The target is an AraC-like DNA-binding protein from Actinomycetota, possibly a single domain of it, and the starting design is a 94-residue minibinder.

Target sequence: MTTTPSGRDRLRELLDAVLDEGNRTLGDMAGGAHASPYHFSRMLSRDVGEAPVALRRRVMLERAAWRLRHGATVTDAAWEAGYESVEGFSRAFTRAFGHAPSETGTAGGSVWLAPQ

Starting design: MKKVKIKIKFKDKEDEAKNVIKLFEEFKKNGINSPTLTRLFYKLAEKYPDFLEDILDKIFSILLSWLTEEDAKKIAENLGKNDFVESVEIEIED

Predicted structure:
């Protein structure tokens, strides 16, 4: 047993928060024989090449853009994306999409501008 | 946020890249575009081609969780109208 608890817990937290609560699908992808969900999930992060926090942040901002197009207020979108302030949300959103959250819908959709 | 599980089965594995593009287009028609999740799908499918359907199921389940139950079911029905899709099953939980 060479699995570290902290690394396993961190990766599971990312997958549950970003992709789905059930890591069962990733466990199935690892095959049934001898690969743990942790081992397969670690390989997944390596193959994607992105930090877990950065991945979640981008997905939450993309969801926020969708919410704004469908009638959410900027305040509600910020809260749902996990931000404690509209100002912080607006800066992150503008960096990611090149326009303010209030301009969503007039800019013709979401365009990813920060390739990190 | 609702918990969604979708399961999509293809009739065969030919033209998978083209067929997957058509399925992502169904989401885009409904205003749902996640370049991050789309890129994640292709990176994982390239590394794990035998698990393409499982990867797609997970990515689509996340996208569907953004929607109302009614809209999620409508998209699932439309995904199933593609002639390369054998079946679509969807389960939604509050």
């Amino acid at each position: 047993m060479t699995t570290t608890p902290s690394g396993r817990d961190r990766l599971r937290e990312l997958l549950d928060a970003v992709l789905d609560e059930g890591n069962r699908t990733l466990g199935d992808m690892a095959g049934g024989a001898h690969a743990s969900p942790y081992h397969f999930s670690r390989m997944l992060s390596r193959d994607v090449g992105e930090a877990p926090v950065a991945l979640r942040r981008r997905v939450m901002l993309e969801r926020a853009a969708w919410r704004l197009r469908h009638g959410a207020t900027v305040t509600d979108a910020a809260w749902e994306a996990g931000y404690e302030s509209v100002e912080g949300f607006s800066r992150a959103f503008t960096r990611a999409f090149g326009h303010a959250p209030s301009e969503t819908g007039t800019a013709g959709g979401s365009v990813w501008l920060a390739p990190q | 946020m609702k918990k969604v599980k979708i399961k999509i089965k293809f009739k065969d594995k030919e033209d998978e890249a083209k067929n997957v593009i058509k399925l992502f287009e169904e989401f885009k028609k409904n205003g749902i575009n996640s370049p991050t999740l789309t890129r994640l799908f292709y990176k994982l499918a390239e590394k794990y081609p035998d698990f393409l359907e499982d990867i797609l199921d997970k990515i689509f389940s996340i996208l569907l969780s953004w929607l109302t139950e009614e809209d999620a079911k409508k998209i699932a029905e439309n995904l199933g109208k593609n002639d390369f899709v054998e079946s679509v099953e969807i389960e939604i939980e509050d």

All structures and binding effects described here are computational predictions, with no experimental measurement behind them.

The binder meets the target mainly through its second and third helices. At the start of helix 2, Ser34 and Thr36 hydrogen-bond to target Glu62, and Pro35 rests against it. Further along, binder Leu37 contacts target Val59, while Leu40 and Lys43 contact target Val48. From helix 3, Ile62 reaches target Leu19, and the binder's Trp66 lies against the target's Glu62, Arg63 and Trp66. Each mutant is made from the baseline, the best design so far, and compared with it.

## Mutant 1: K3I+V4T+K58R

Lys3, in the binder's first strand, grazes target Glu21, while neighboring Val4 and Lys58 in helix 3 have no steady target contact. This mutant is expected to be a weaker binder. Arg58 contacts target Leu15 and forms a salt bridge with Asp16, but Ile3 and Thr4 make no lasting contact. The new contacts do not explain the loss, which could come from any of the edits.

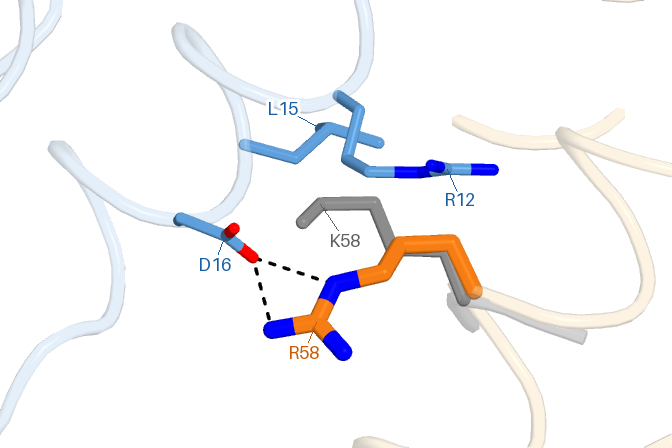
K58R near target Arg12, Leu15 and Asp16, with the old binder laid onto the new pose; in close-ups the old side chain is gray, the new one orange and target residues blue. In every panel, a dashed line is a polar contact in that particular model; the description keeps to bonds found in a majority of the models.

## Mutant 2: L37N+L44R+Y48N

In helix 2, Leu37 contacts target Val59 and Leu44 brushes target Val48; in the following loop, Tyr48 hydrogen-bonds to target Asp47. The calculation strongly disfavors the mutant and finds no reliable bound arrangement. Replacing hydrophobic and aromatic side chains with polar or charged ones may disrupt either the binding face or the binder's fold.

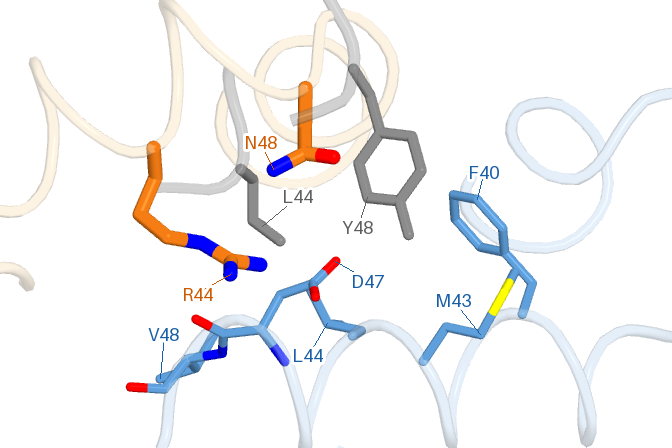
L44R and Y48N laid onto the earlier design's pose, near target Phe40, Met43, Leu44, Asp47 and Val48.

## Mutant 3: F51H+D54L+I62W

Loop residue Phe51 and helix 3 residue Asp54 lack steady target contacts, whereas Ile62 touches target Leu19. The edits are predicted to be harmless, with no clear benefit. His51 and Leu54 both reach target Arg8 and Leu11, Leu54 also meets Arg12, and Trp62 spreads over target Leu19, Glu21 and Val59. Wider contact need not mean better predicted binding.

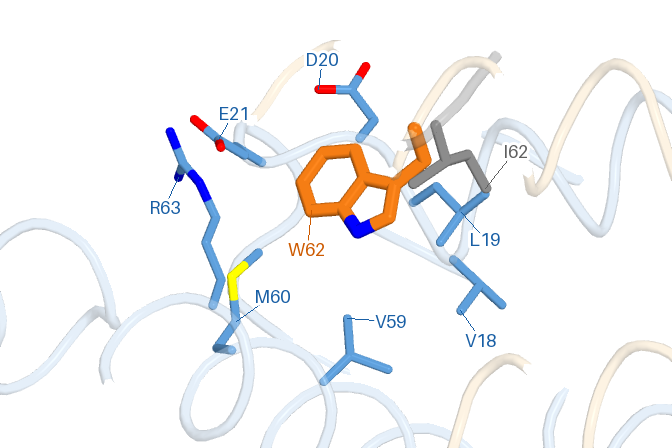
I62W among target Val18, Leu19, Asp20, Glu21, Val59, Met60 and Arg63.

## Mutant 4: L37K+R39H+K47H

Along helix 2, Leu37 sits against target Val59, Arg39 lies near the like-charged target Arg58, and Lys47 touches target Asp47. A much weaker binder is expected. Lys37 and His39 only skim the target, although His47 hydrogen-bonds to the Asp47 backbone. Binder Asn33 and Pro35 gain contact with target Trp112, and Leu44 with Val48. A charge beside the nonpolar target Leu19 and Val59 is a plausible cost, though L37K is not isolated.

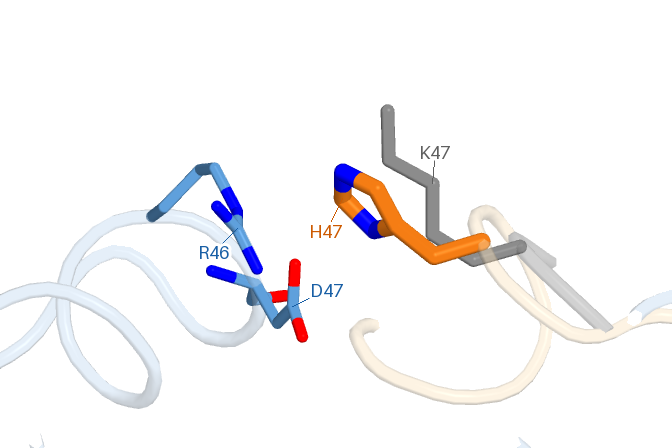
K47H beside target Arg46 and Asp47, with the old binder laid onto the new pose.

## Mutant 5: K43V+Y48F+L67F

Lys43 contacts target Val48, Tyr48 hydrogen-bonds to target Asp47, and Leu67, just past helix 3, touches target Trp66. The calculation neither favors nor disfavors this combination. In a shifted pose, Val43 meets target Asp47 and Val48, Phe48 meets target Leu11 and Met43, and Phe67 stays on Trp66. Binder Leu40 loses target Val48, while Arg39 bonds to its backbone. Gains and losses may cancel.

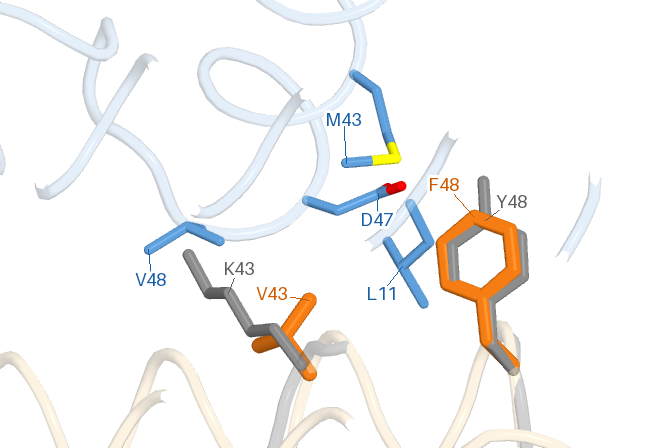
Y48F and K43V near target Leu11, Met43, Asp47 and Val48, with the old binder laid onto the new pose.

## Mutant 6: D54S

Asp54 in helix 3 has no persistent partner on the target. Its replacement is predicted to be harmless, leaving binding about the same. Ser54 touches target Arg8. As in mutant 3, the position appears tolerant in this pose.

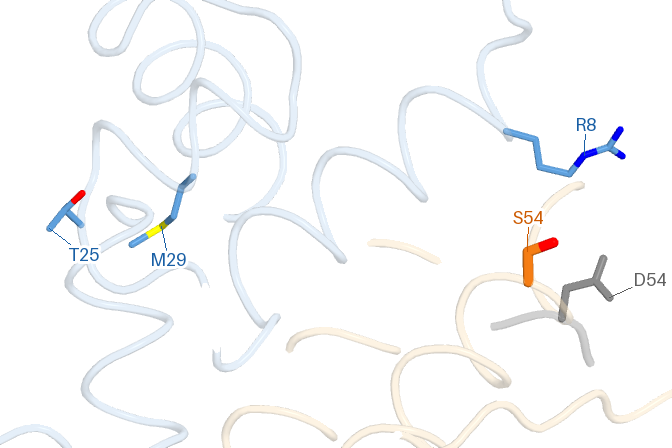
D54S near target Arg8, Thr25 and Met29.

## Mutant 7: P35V+K43H+L44P

Pro35 rests against target Glu62, Lys43 contacts target Val48, and Leu44 lightly touches the same valine. These edits are predicted to be very harmful, and no dependable pose emerges. Proline suits the start of a helix but usually distorts its middle, so Pro44 may damage helix 2. The other edits could also contribute.

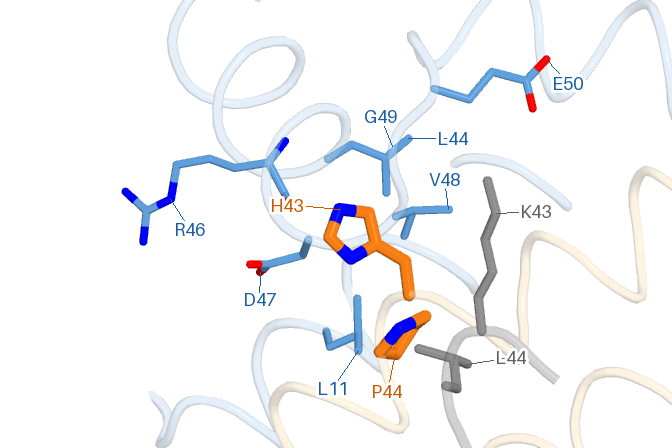
K43H and L44P near target Leu11, Leu44 and the stretch from Arg46 to Glu50.

## Mutant 8: L37Y

Only Leu37, the helix 2 partner of target Val59, changes here. The mutant is strongly disfavored by the calculation. Tyr37 nevertheless touches target Leu19 and Val59, and the binder gains contacts elsewhere with Trp112 and Val48. Since the edit stands alone, the loss belongs to it. The site probably needs leucine's particular size and nonpolar shape, which a rigid, hydroxyl-bearing ring does not reproduce.

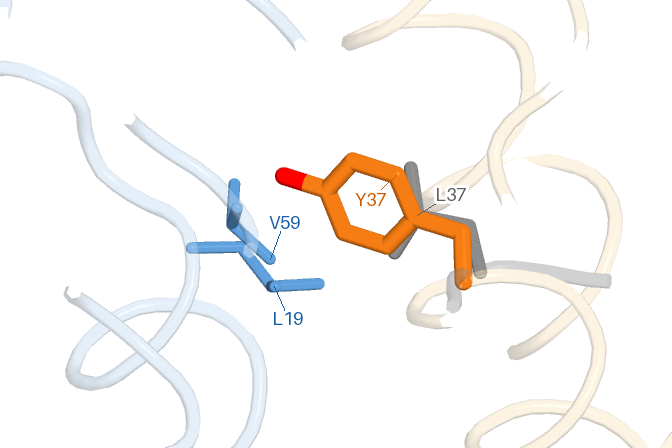
L37Y beside target Leu19 and Val59.

## Mutant 9: I32K+L37P+F51I

Ile32, in the loop before helix 2, grazes target Trp66; Leu37 contacts target Val59; and Phe51 has no steady partner. The result is expected to be a weaker binder. The pose shifts: Pro37 retains Val59, Ile51 touches target Arg8, and Lys32 brushes target Ser110. Binder Phe27 and Asn33 hydrogen-bond to target Trp112, but Ser34 loses its bond to Glu62. Disturbance at the start of helix 2 may outweigh the gains.

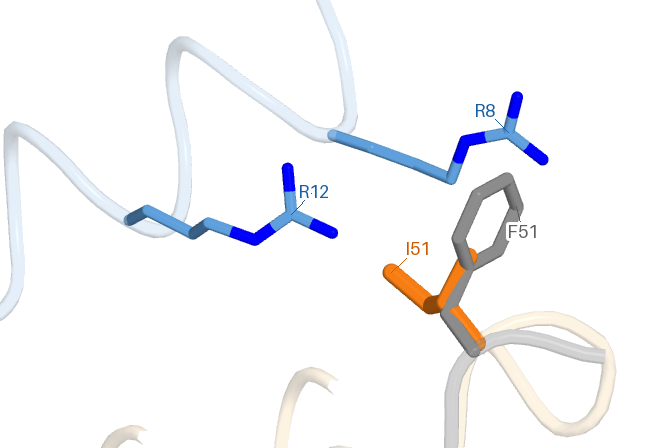
F51I near target Arg8 and Arg12, with the old binder laid onto the new pose.

## Mutant 10: L37M+R39Y+L40V

Leu37 and Leu40 contact target Val59 and Val48, respectively, and Arg39 sits close to target Arg58. The calculation disfavors the mutant. Met37 reaches target Leu19 and Val59, Tyr39 hydrogen-bonds to the target Val48 backbone, and Val40 meets target Leu55 instead of Val48. These contacts offer no clear explanation, although the result again fits a preference for leucine at binder position 37.

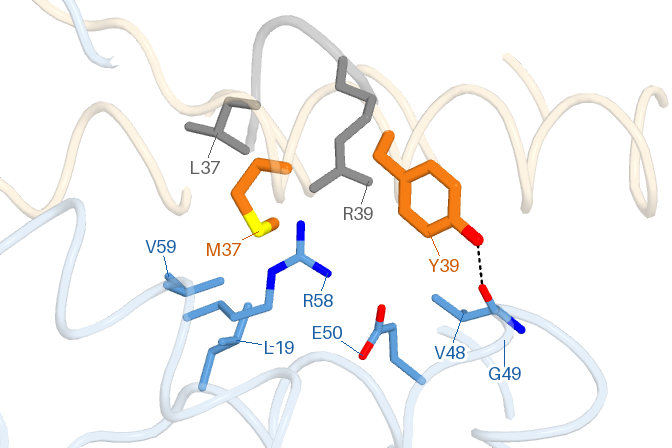
L37M and R39Y near target Leu19, Val48, Gly49, Glu50, Arg58 and Val59.

## Mutant 11: F51K+K58V+L67Q

Neither Phe51 nor Lys58 steadily engages the target, while Leu67 lies against target Trp66. This mutant is expected to be a stronger binder and becomes the baseline. The pose shifts, and Val58 settles against target Arg8, Leu11 and Arg12. Lys51 has no steady contact, and Gln67 keeps Trp66. Valine plausibly suits the leucine and the aliphatic portions of the arginines, but the credit is shared among the edits.

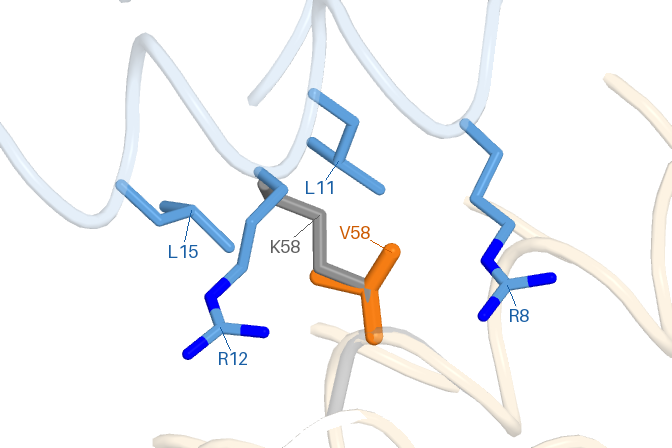
K58V near target Arg8, Leu11, Arg12 and Leu15, with the old binder laid onto the new pose.

## Mutant 12: F27M+V58A+Q67L

Phe27 in helix 1 has no steady target contact, Val58 meets target Arg8, Leu11 and Arg12, and Gln67 touches target Trp66. The combination is predicted to be harmful. Ala58 retains only Arg12, while Met27 stays clear of the target and Leu67 keeps Trp66. Alanine may be too small to replace valine's packing, though the accompanying edits prevent a firm assignment.

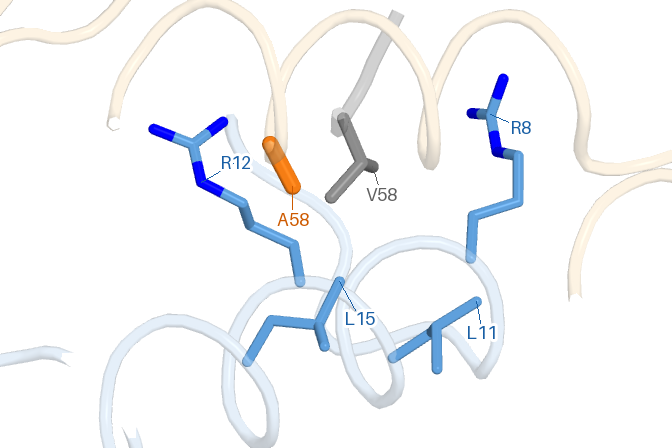
V58A near target Arg8, Leu11, Arg12 and Leu15.

## Mutant 13: I62A

In the baseline, Ile62 of helix 3 contacts target Leu15 and Leu19. Shortening it is favored by the calculation, and the edit is carried forward. Ala62 keeps Leu19 as the pose shifts. Binder Lys3 gains a salt bridge with target Asp20, Met1 reaches Gly22, and Thr36 hydrogen-bonds to Arg58. Binder Leu44 loses target Leu11, and Asp54 loses Arg8. The small side chain may allow better overall seating. Bulk is not simply excluded, however, since tryptophan is tolerated in the different setting of mutant 3.

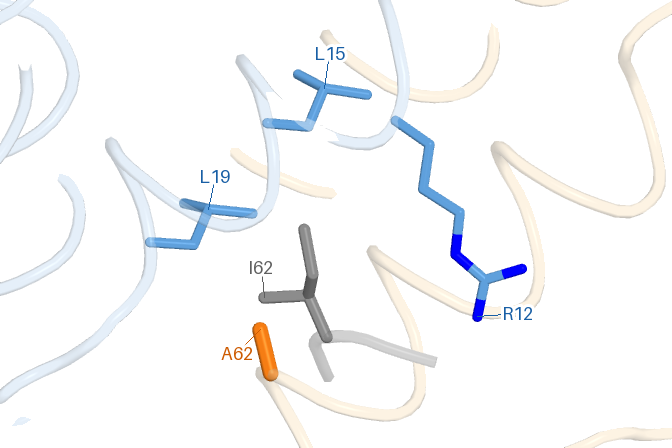
I62A near target Arg12, Leu15 and Leu19.

## Mutant 14: I32V

Loop residue Ile32 has no steady target contact in the current baseline. The edit is predicted to be harmless but brings no clear gain, so isoleucine stays. Val32 merely grazes target Trp66, consistent with a conservative change at the interface's edge.

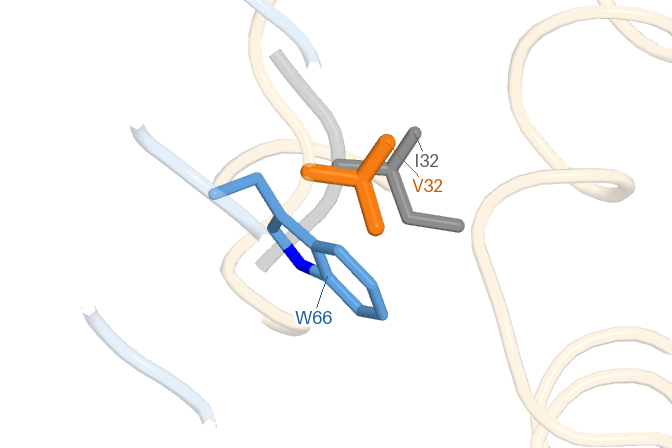
I32V beside target Trp66.

## Mutant 15: M1G+I6L+Y48F

Terminal Met1 touches target Glu21 and Gly22, and Ile6 in the first strand has no steady contact. Tyr48 lies against target Leu11 and Asp47, hydrogen-bonding to the latter. The edits are predicted to be helpful, and all enter the baseline. Phe48 keeps both neighbors without the hydrogen bond, Gly1 brushes Glu21, and Leu6 remains out of contact. Binder Lys47 trades a salt bridge with target Asp47 for a bond to its backbone, and Thr36 loses its bond to target Arg58. The ring at position 48 seems to matter more than its hydroxyl, but Y48F is not isolated and also appears in the neutral mutant 5.

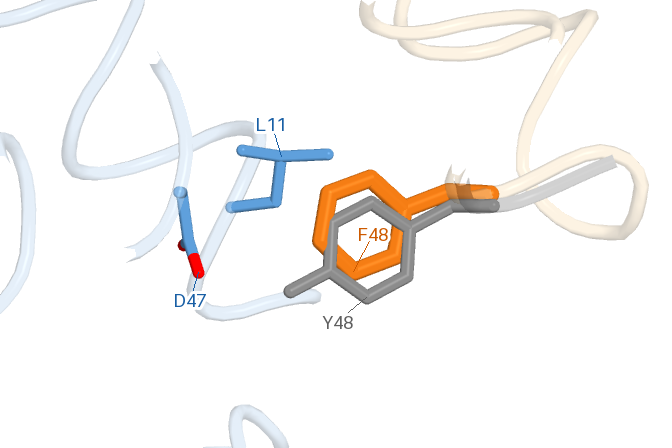
Y48F beside target Leu11 and Asp47.

## Mutant 16: K3R+P35A+K51R

Lys3 forms a salt bridge with target Asp20, and Pro35 contacts target Glu62 and Trp112. Lys51 now touches target Leu11 and forms a salt bridge with Asp9. The calculation disfavors this mutant, so the baseline stands. Both salt bridges survive, Arg51 hydrogen-bonds to target Thr2, and Ala35 keeps Trp112 and bonds through its backbone to Glu62. However, binder Gly31 loses its backbone bond to target Trp66, and Leu40 loses Leu55. Removing proline may loosen the start of helix 2, though the arginines could also be responsible.

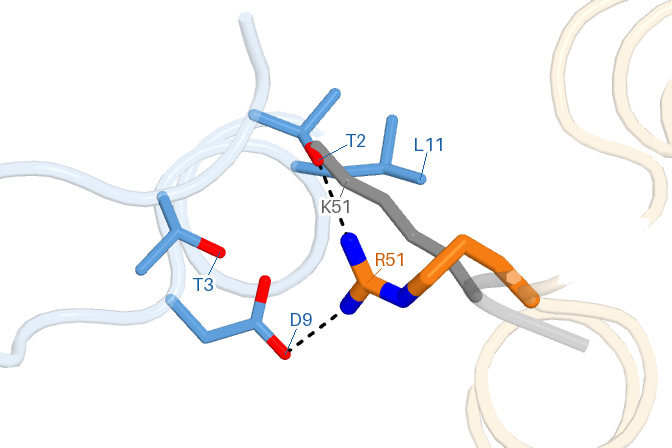
K51R near target Thr2, Thr3, Asp9 and Leu11.

## What the predictions favor

The best design overall is mutant 15, which carries M1G+I6L+Y48F+F51K+K58V+I62A+L67Q. It is expected to be a much stronger binder than the starting design, and its interface is predicted with confidence.

Final design: GKKVKLKIKFKDKEDEAKNVIKLFEEFKKNGINSPTLTRLFYKLAEKFPDKLEDILDVIFSALLSWQTEEDAKKIAENLGKNDFVESVEIEIED

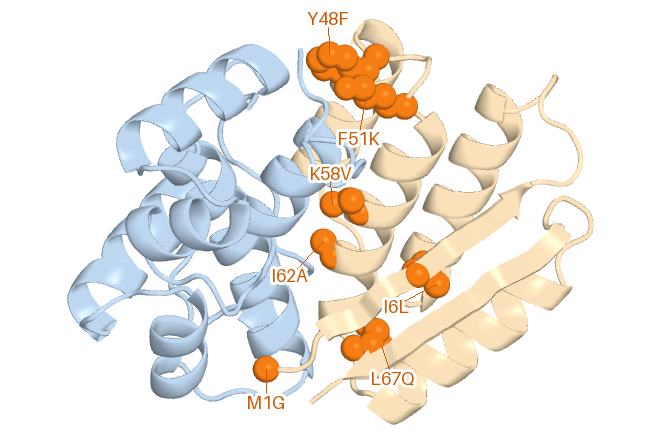
The whole final complex, with the target pale blue, the binder pale orange and side chains that differ from the start as orange spheres.

The predictions favor a closely fitted nonpolar face. Binder Leu37 meets target Leu19 and Val59, Leu40 meets Val48 and Leu55, and Leu44 meets Leu15. An aromatic ring at binder position 48 and Ile55 cover target Leu11. On helix 3, the favored pattern is a compact branched residue at position 58, against target Arg12, Leu15 and Asp16, with alanine at position 62 against Leu19. Only the alanine's benefit is shown by a lone edit.

Polar contacts surround this face. Binder Ser34 and Thr36 hydrogen-bond to target Glu62, with Pro35 beside Glu62 and Trp112. Binder Lys3 and Lys51 pair with target Asp20 and Asp9, while binder Asp54 and Asp57 pair with target Arg12. The binder's Trp66 stays against target Glu62, Arg63 and Trp66, although no edit tests it.

The predictions argue most clearly against replacing binder Leu37, since every mutant that does so fares worse. They also caution against proline or charge at binder position 44 and against removing Pro35, although those edits occur only in combinations. Added contacts alone are a poor guide, because the modelled preference appears to be for side chains that let both binder helices sit well together on the target.